Side-chain replacements in a minibinder against an MmcQ/YjbR family protein

The target was a putative DNA-binding protein of the MmcQ/YjbR family from Rhodobacterales.

Target sequence: MARPPFRQPDQPVAIDQRKESPHSPFMSRDRVNQICATFPGAEVSDPWGGGHDAWKVCGKMFASMGSVTPGVSVKTDSIETAQMLIDAGVGTKAKYFHRSWINIPLDGDEEELRHRLTVSYDIVRSGLTKKLQNSLPPRGE

Starting binder sequence: QDEIEEMIKELEIYLEELKKTKNPEMTRELIEEFEKLRNNEDTTEDDLDDLFAEIGFFLEFPQ

All structures and binding effects described here were predicted by computation, and none was measured experimentally.

The starting design served as the reference for the first variant, Asp49→Glu/Glu54→Ala. In the binder's third helix, Asp49 had formed a salt bridge with target Lys75 and a hydrogen bond with target Trp101, while Glu54 had paired with target Lys56. The replacements were predicted to weaken binding greatly and were not kept. The binder could no longer be placed reliably on the target. Lengthening one acid and removing another may have disturbed both polar anchors, although their contributions could not be separated.

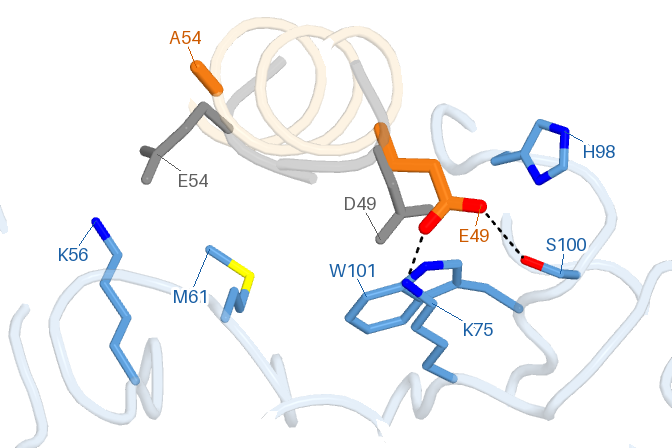
Asp49→Glu/Glu54→Ala, with old side chains in gray, new ones in orange, and target residues including Lys56, Lys75 and Trp101 in blue. Throughout, dashed lines are the polar contacts of just the one model drawn; only those that persist from model to model count as bonds in the text.

Asn23→Tyr altered a binder loop residue that had no consistent contact with the target. Predicted binding was essentially unchanged, and the reference stood. The tyrosine only grazed target Trp48, probably burying too little surface to matter, and a new salt bridge between binder Glu3 and target Arg99 brought no evident benefit.

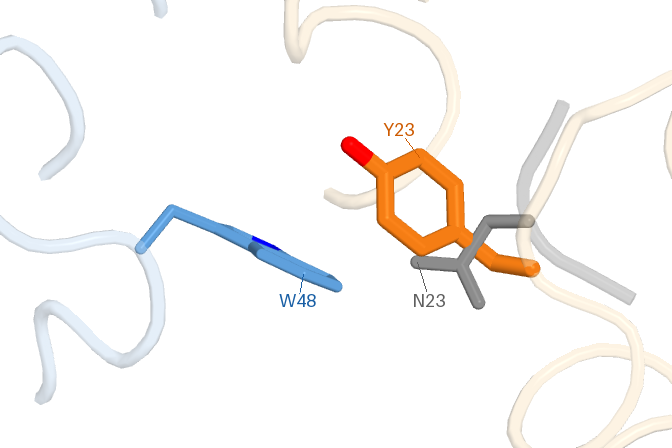
Asn23→Tyr with target Trp48.

Asp46→Ile/Phe52→Ser changed two residues of the third helix. The aspartate had paired with target Lys75, and the phenylalanine had rested against target Phe97 and His98. The modelled interface deteriorated, and the variant was set aside. Binder Ile46 touched target Gly127, while Ser52 made a hydrogen bond to the backbone of target His98. The lost salt bridge, the inability of a short serine to cover the target's two rings, or both could have been responsible.

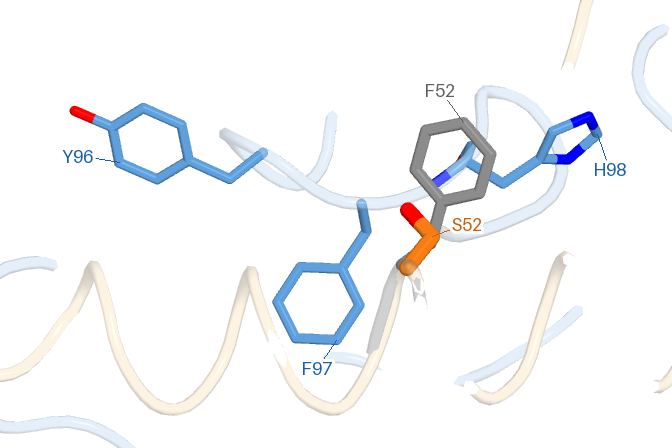
Phe52→Ser with target Tyr96, Phe97 and His98.

In Ala53→Ile/Leu59→Val, also in the third helix, the original alanine had sat against target Met61, Phe97 and Trp101, and the leucine against target Tyr96. This pair was predicted to weaken binding and was dropped. Both new residues kept the same partners, and a few contacts appeared elsewhere, but binder Asp46 lost its salt bridge to target Lys75 and binder Asp49 its hydrogen bond to target Trp101. The bulkier isoleucine may have wedged that part of the helix away, though an effect of the valine could not be excluded.

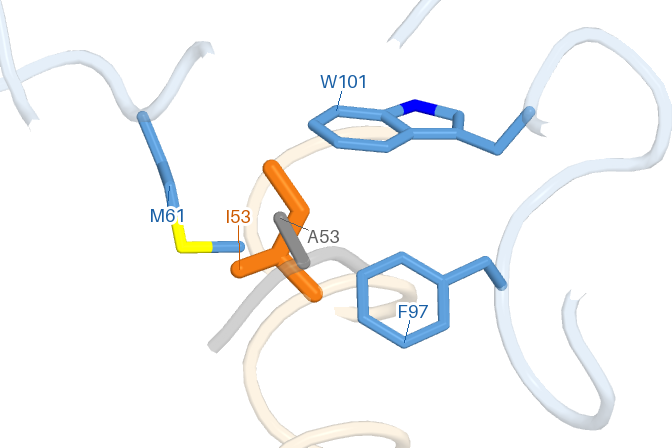
Ala53→Ile with target Met61, Phe97 and Trp101.

Glu6→Asp/Phe58→Ala shortened a first-helix residue with no stable target partner and removed a third-helix ring that had only brushed target Trp48. The modelled interface was about as good as before, so the reference was retained. Neither new residue engaged the target, while binder Glu3 paired with target Arg99 and binder Asn23 met target Trp48. Both original side chains appeared dispensable in this setting.

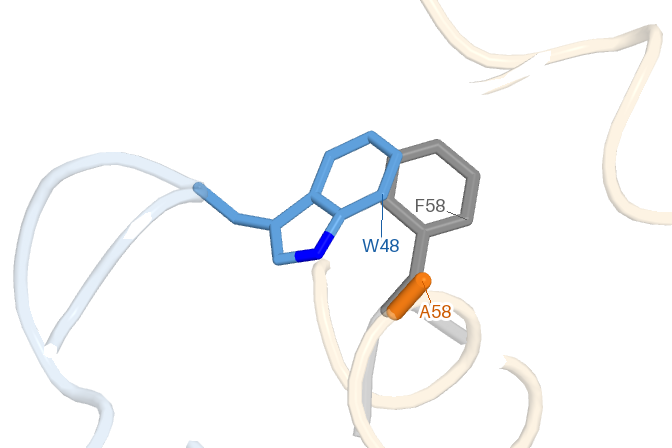
Phe58→Ala with target Trp48.

Phe52→Val/Glu54→Leu replaced the binder ring lying on target Phe97 and His98 together with the acid paired to target Lys56. Predicted binding weakened sharply, and neither replacement was kept. No dependable bound arrangement emerged from which to read new contacts. The simultaneous loss of a broad packing surface and a salt bridge was a plausible cause. Like the first variant, this one cast suspicion on the removal of binder Glu54 without isolating it.

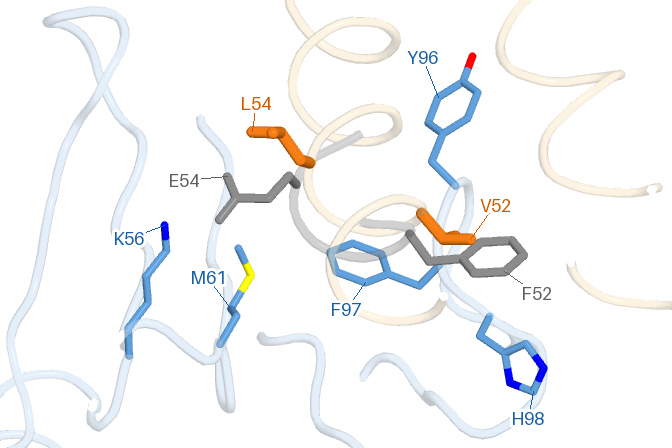
Phe52→Val/Glu54→Leu with target Lys56, Met61, Tyr96, Phe97 and His98.

Gly56→Ile introduced a branched side chain where the third helix had made only faint contact with target Tyr96 and Phe97. The modelled interface deteriorated severely, and the reference kept its glycine. The binder's position on the target became uncertain, suggesting that the gap between the helix and these aromatic residues was too narrow for isoleucine.

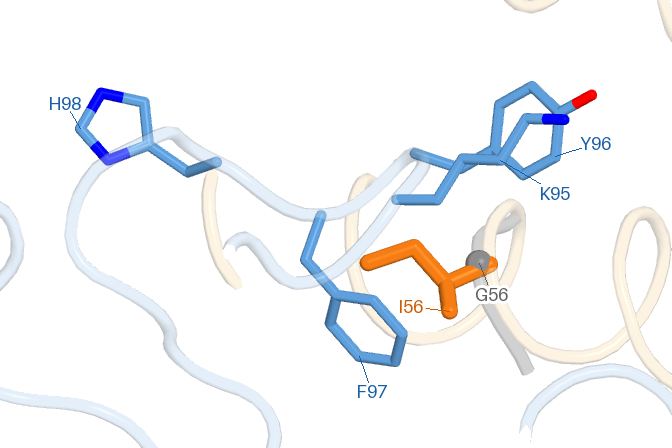
Gly56→Ile, superimposed on the reference's bound position, with target Lys95, Tyr96, Phe97 and His98.

Near the start of the first helix, Glu3→Trp replaced a residue that had hydrogen-bonded to target His98. It was predicted to weaken binding and was not adopted. The tryptophan found no lasting partner, and the salt bridge from binder Asp46 to target Lys75 also disappeared. A polar contact had apparently been given up without any compensating burial of the large ring.

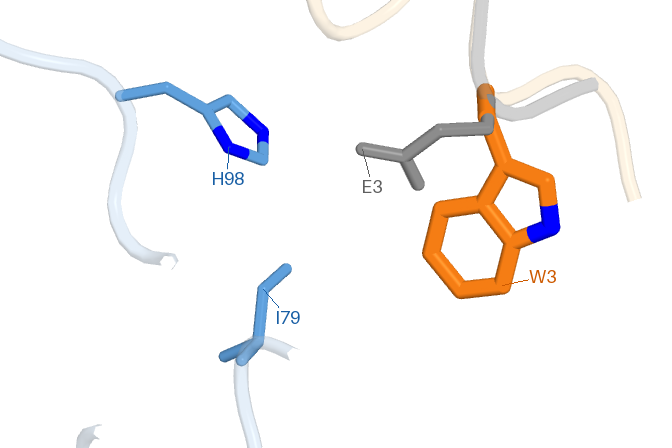
Glu3→Trp with target Ile79 and His98.

Phe52→Leu/Phe61→Thr removed two binder rings, the first adjoining target Phe97 and His98 and the second, in the terminal loop, adjoining target Trp48 and His52. The modelled interface deteriorated, leaving the reference in place. Binder Leu52 reached Phe97 but not His98, and binder Thr61 merely skimmed target Trp48, Gly50 and His52. Other contacts were redistributed, with binder Ala53 parting from target Trp101. Reduced packing against the target's rings at either site could have accounted for the result.

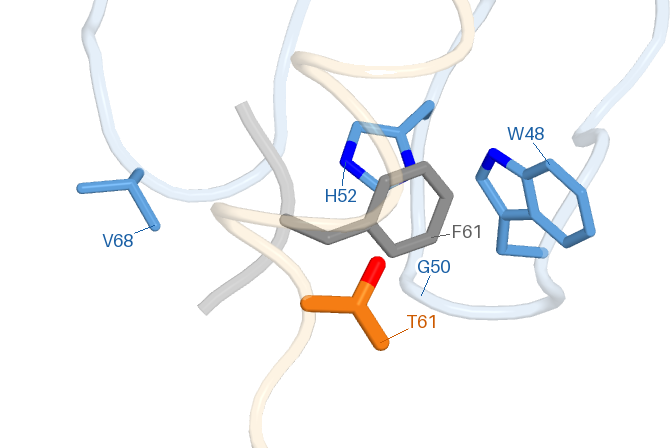
Phe61→Thr with target Trp48, Gly50, His52 and Val68.

Asp47→Arg reversed the charge of a third-helix residue that had formed a salt bridge with target Lys60. There was no appreciable change in predicted binding, and the variant was not carried forward. The arginine made no persistent target contact. The original bridge was probably of little value, perhaps because it was exposed to solvent and binder Asp50 also lay against that lysine.

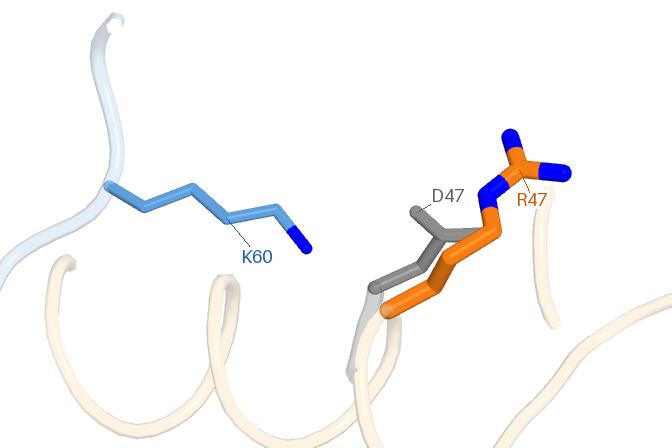
Asp47→Arg with target Lys60.

Tyr14→Trp enlarged a first-helix ring that had leaned on target Tyr96. This replacement was predicted to weaken binding, so the tyrosine stayed. The tryptophan reached both Tyr96 and Phe97 of the target, and some other contacts were added, but binder Asp49, Phe52 and Ala53 lost packing against target Lys75, Phe97 and Trp101, respectively. The larger ring seemed to win its contacts at the expense of the fit of the third helix.

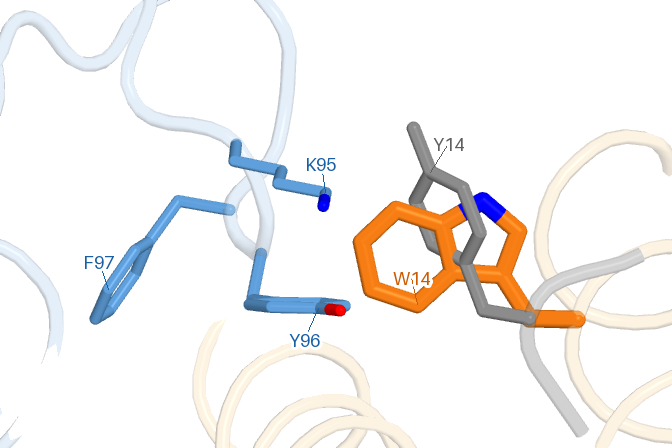
Tyr14→Trp with target Lys95, Tyr96 and Phe97.

Glu17→Asp shortened a first-helix acid that had no regular contact with the target. The modelled interface neither improved nor deteriorated appreciably, and the reference was unchanged. The aspartate did touch target Tyr96 and hydrogen-bond to it, and binder Glu60 met target Gly66. The contacts did not explain why these additions brought no advantage.

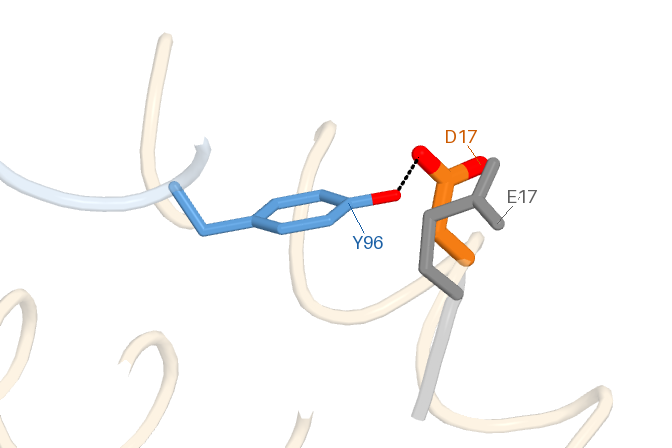
Glu17→Asp with target Tyr96.

Asp49→Asn exchanged the binder acid that had engaged target Lys75 and Trp101 for a neutral amide of similar size. The modelled interface improved, and this variant became the reference. Asn49 gave up the salt bridge but stayed against target Lys75, touched target His98, and formed hydrogen bonds with target His98, Ser100 and Trp101. Binder Phe58 also settled against target Trp48. An amide can both donate and accept hydrogen bonds, which probably suited this polar cluster better than a carboxylate and lowered the cost of shedding water.

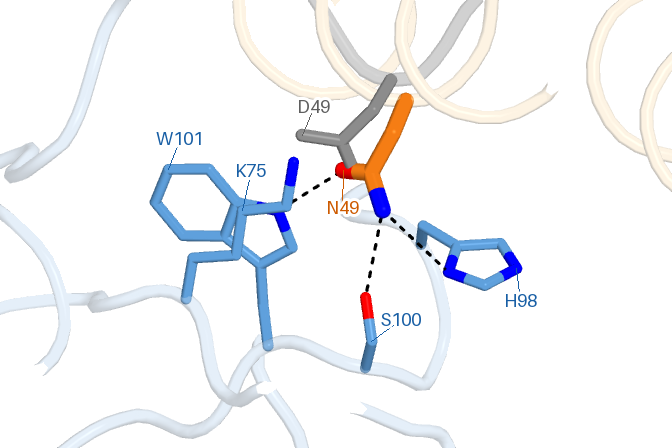
Asp49→Asn with target Lys75, His98, Ser100 and Trp101.

Phe57→Met/Pro62→Gln was made on the Asn49 reference. The phenylalanine, in the third helix, had nestled among target Pro47, His52, Asp53, Ala54 and Met61, and the loop proline had touched target His52. The pair was predicted to weaken binding and was discarded. Binder Met57 kept those neighbours except Asp53, whereas binder Gln62 had no settled partner. Among other rearrangements, binder Asn49 lost its hydrogen bond to target His98. Flexible side chains may have fitted this surface less well than the rigid rings, but neither replacement was examined alone.

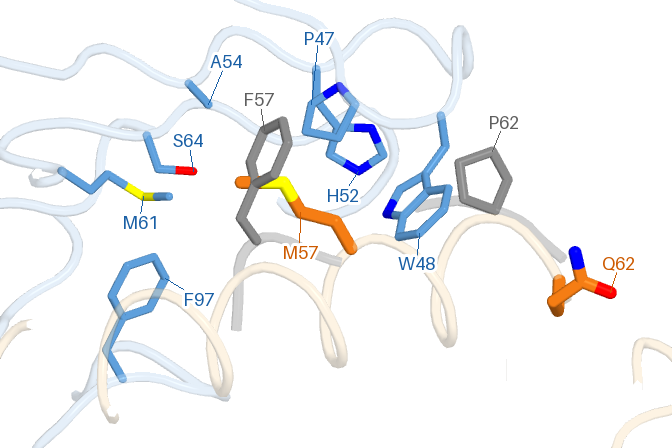
Phe57→Met/Pro62→Gln with target residues including Pro47, His52, Ala54 and Met61.

Ala53→Asn placed an amide where the binder's methyl group had faced target Met61, Phe97 and Trp101. A large deterioration of the modelled interface followed, and alanine was retained. The asparagine touched the same residues, but binder Asn49 lost its packing against target Lys75 and His98, and binder Glu3 its hydrogen bond to that histidine. Together with the earlier isoleucine variant, this suggested a site with little spare room, where burying a polar group carried a further cost.

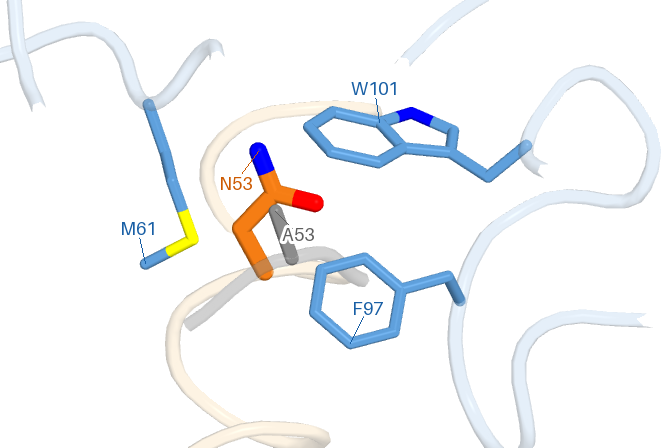
Ala53→Asn with target Met61, Phe97 and Trp101.

Asn49→Tyr/Phe52→Ser replaced the binder amide bonded to target His98, Ser100 and Trp101, along with the ring covering target Phe97 and His98. Binding was predicted to weaken greatly, and the reference stood. The binder shifted on the target, with Tyr49 lying against target Phe97 and His98 and Ser52 bonding to the backbone of target Tyr96. The amide's hydrogen bonds were gone, as were the salt bridges from binder Glu10 to target Arg99 and from binder Asp50 to target Lys60. The tyrosine may have moved toward the space vacated by the phenylalanine, drawing the helix out of register.

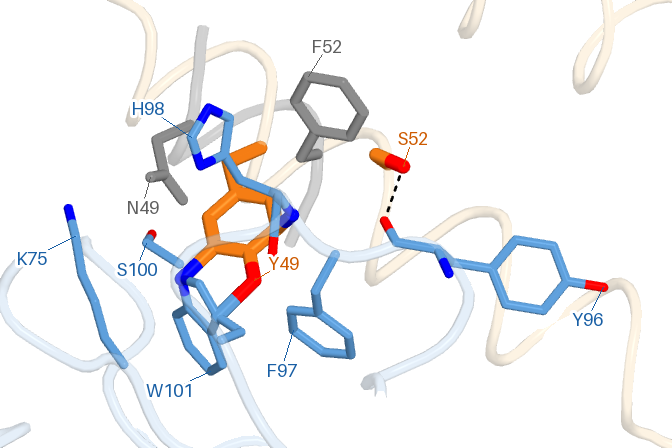
Asn49→Tyr/Phe52→Ser with target Lys75, Tyr96, Phe97, His98, Ser100 and Trp101.

Phe52→Gln, on its own, put a long polar side chain in place of the ring adjoining target Phe97 and His98. It was predicted to strengthen binding and joined Asn49 in the reference. Gln52 preserved contact with both residues and added hydrogen bonds to the backbone of target Tyr96 and Phe97. Binder Asp50 gained a salt bridge with target Lys75, although binder Glu3 and Glu10 lost their links to target His98 and Arg99. Glutamine appeared to combine reach with hydrogen bonding. In the earlier paired replacements, serine had supplied a bond without the packing, leucine only part of the packing, and valine had neither the length nor a polar group.

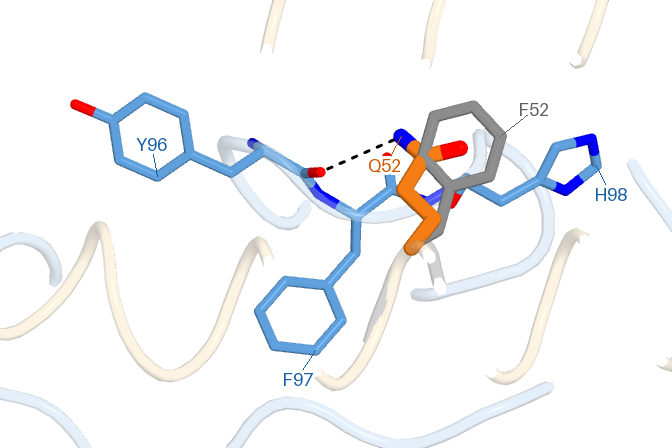
Phe52→Gln with target Tyr96, Phe97 and His98.

Glu60→Ile altered the end of the third helix, where the glutamate had touched target Tyr96 and hydrogen-bonded, through its backbone and side chain, to the target loop from Ser67 to Thr69. Predicted binding remained much the same, and the reference kept Glu60. The isoleucine retained only the contact with Tyr96. The hydrogen bonds may have offered little advantage over bonds to water, or nonpolar contact may have offset their loss.

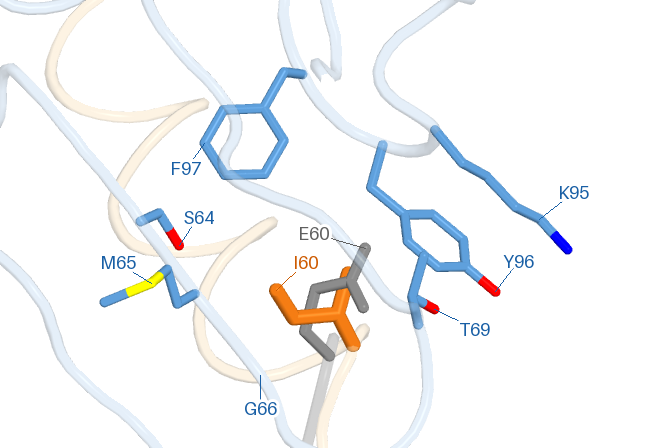
Glu60→Ile with target residues including Gly66, Thr69 and Tyr96.

Glu6→Arg/Gly56→Ala reversed a first-helix charge that had no stable target partner and added a methyl group where the glycine had lain in glancing contact with target Tyr96 and Phe97. The modelled interface improved, and both replacements were carried forward. Binder Ala56 now fitted against those two aromatic residues. Binder Arg6 lay near the like charge of target Arg99, while binder Glu3 formed a salt bridge with Arg99 and regained its hydrogen bond to target His98. Alanine plausibly filled a gap too small for isoleucine and steadied the helix, but the gain could not be assigned to either replacement alone.

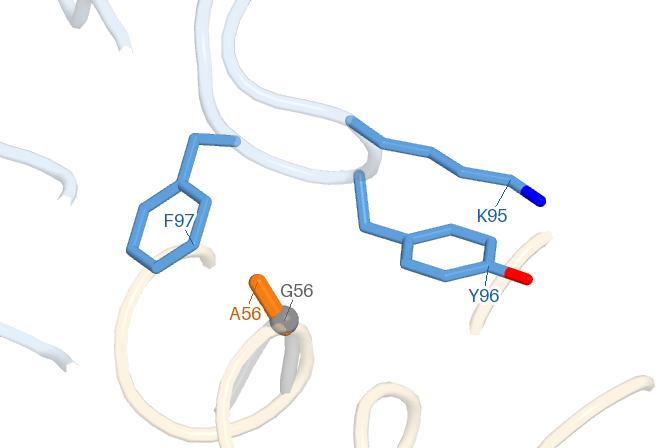
Gly56→Ala with target Lys95, Tyr96 and Phe97.

This variant was the best design overall. It carried Glu6→Arg/Asp49→Asn/Phe52→Gln/Gly56→Ala, and its interface, modelled with confidence, was greatly improved over that of the starting design.

Final binder sequence: QDEIERMIKELEIYLEELKKTKNPEMTRELIEEFEKLRNNEDTTEDDLNDLQAEIAFFLEFPQ

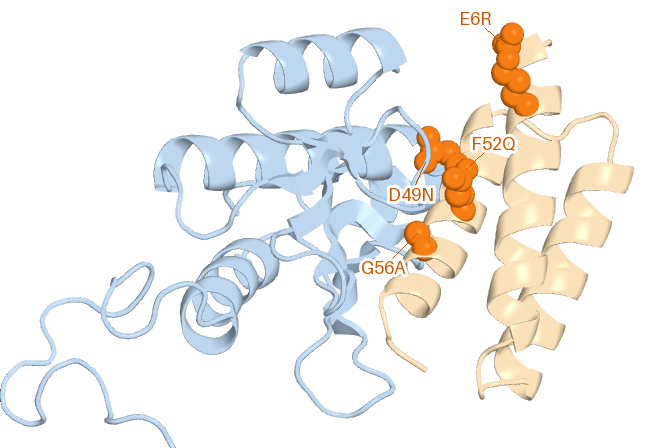
The whole final complex, with the target in pale blue, the binder in pale orange and the side chains that differ from the start as orange spheres.

Taken together, the predictions favored a binder whose third helix lay closely against the target segment from Tyr96 to Trp101. The clearest preferences were for two binder amides: asparagine at position 49, bonding to target His98, Ser100 and Trp101, and glutamine at position 52, covering target Phe97 and His98 while bonding to the nearby backbone. Small side chains were favored at binder positions 53 and 56, where the best design held alanine against the target's aromatic residues. Paired replacements gave less direct support for phenylalanine at binder position 57, against target Pro47, His52 and Met61, and at 61, against target Trp48 and His52. Similar evidence supported acids at binder positions 46 and 54, facing target Lys75 and Lys56. In the binder's first helix, Glu3 and Tyr14 were each preferred to tryptophan.

The predictions disfavored a larger polar residue at binder position 53 and a bulky one at 56, as well as combinations that enlarged residue 49 or 53, put serine, valine or leucine at 52, or removed the acid at 54. They were largely indifferent to the replacements tried at binder positions 17, 23, 47, 58 and 60, even where a salt bridge or hydrogen bond came or went. What they favored was a close fit along the middle of the third helix, with side chains sized to the available space and polar groups met by partners on the target.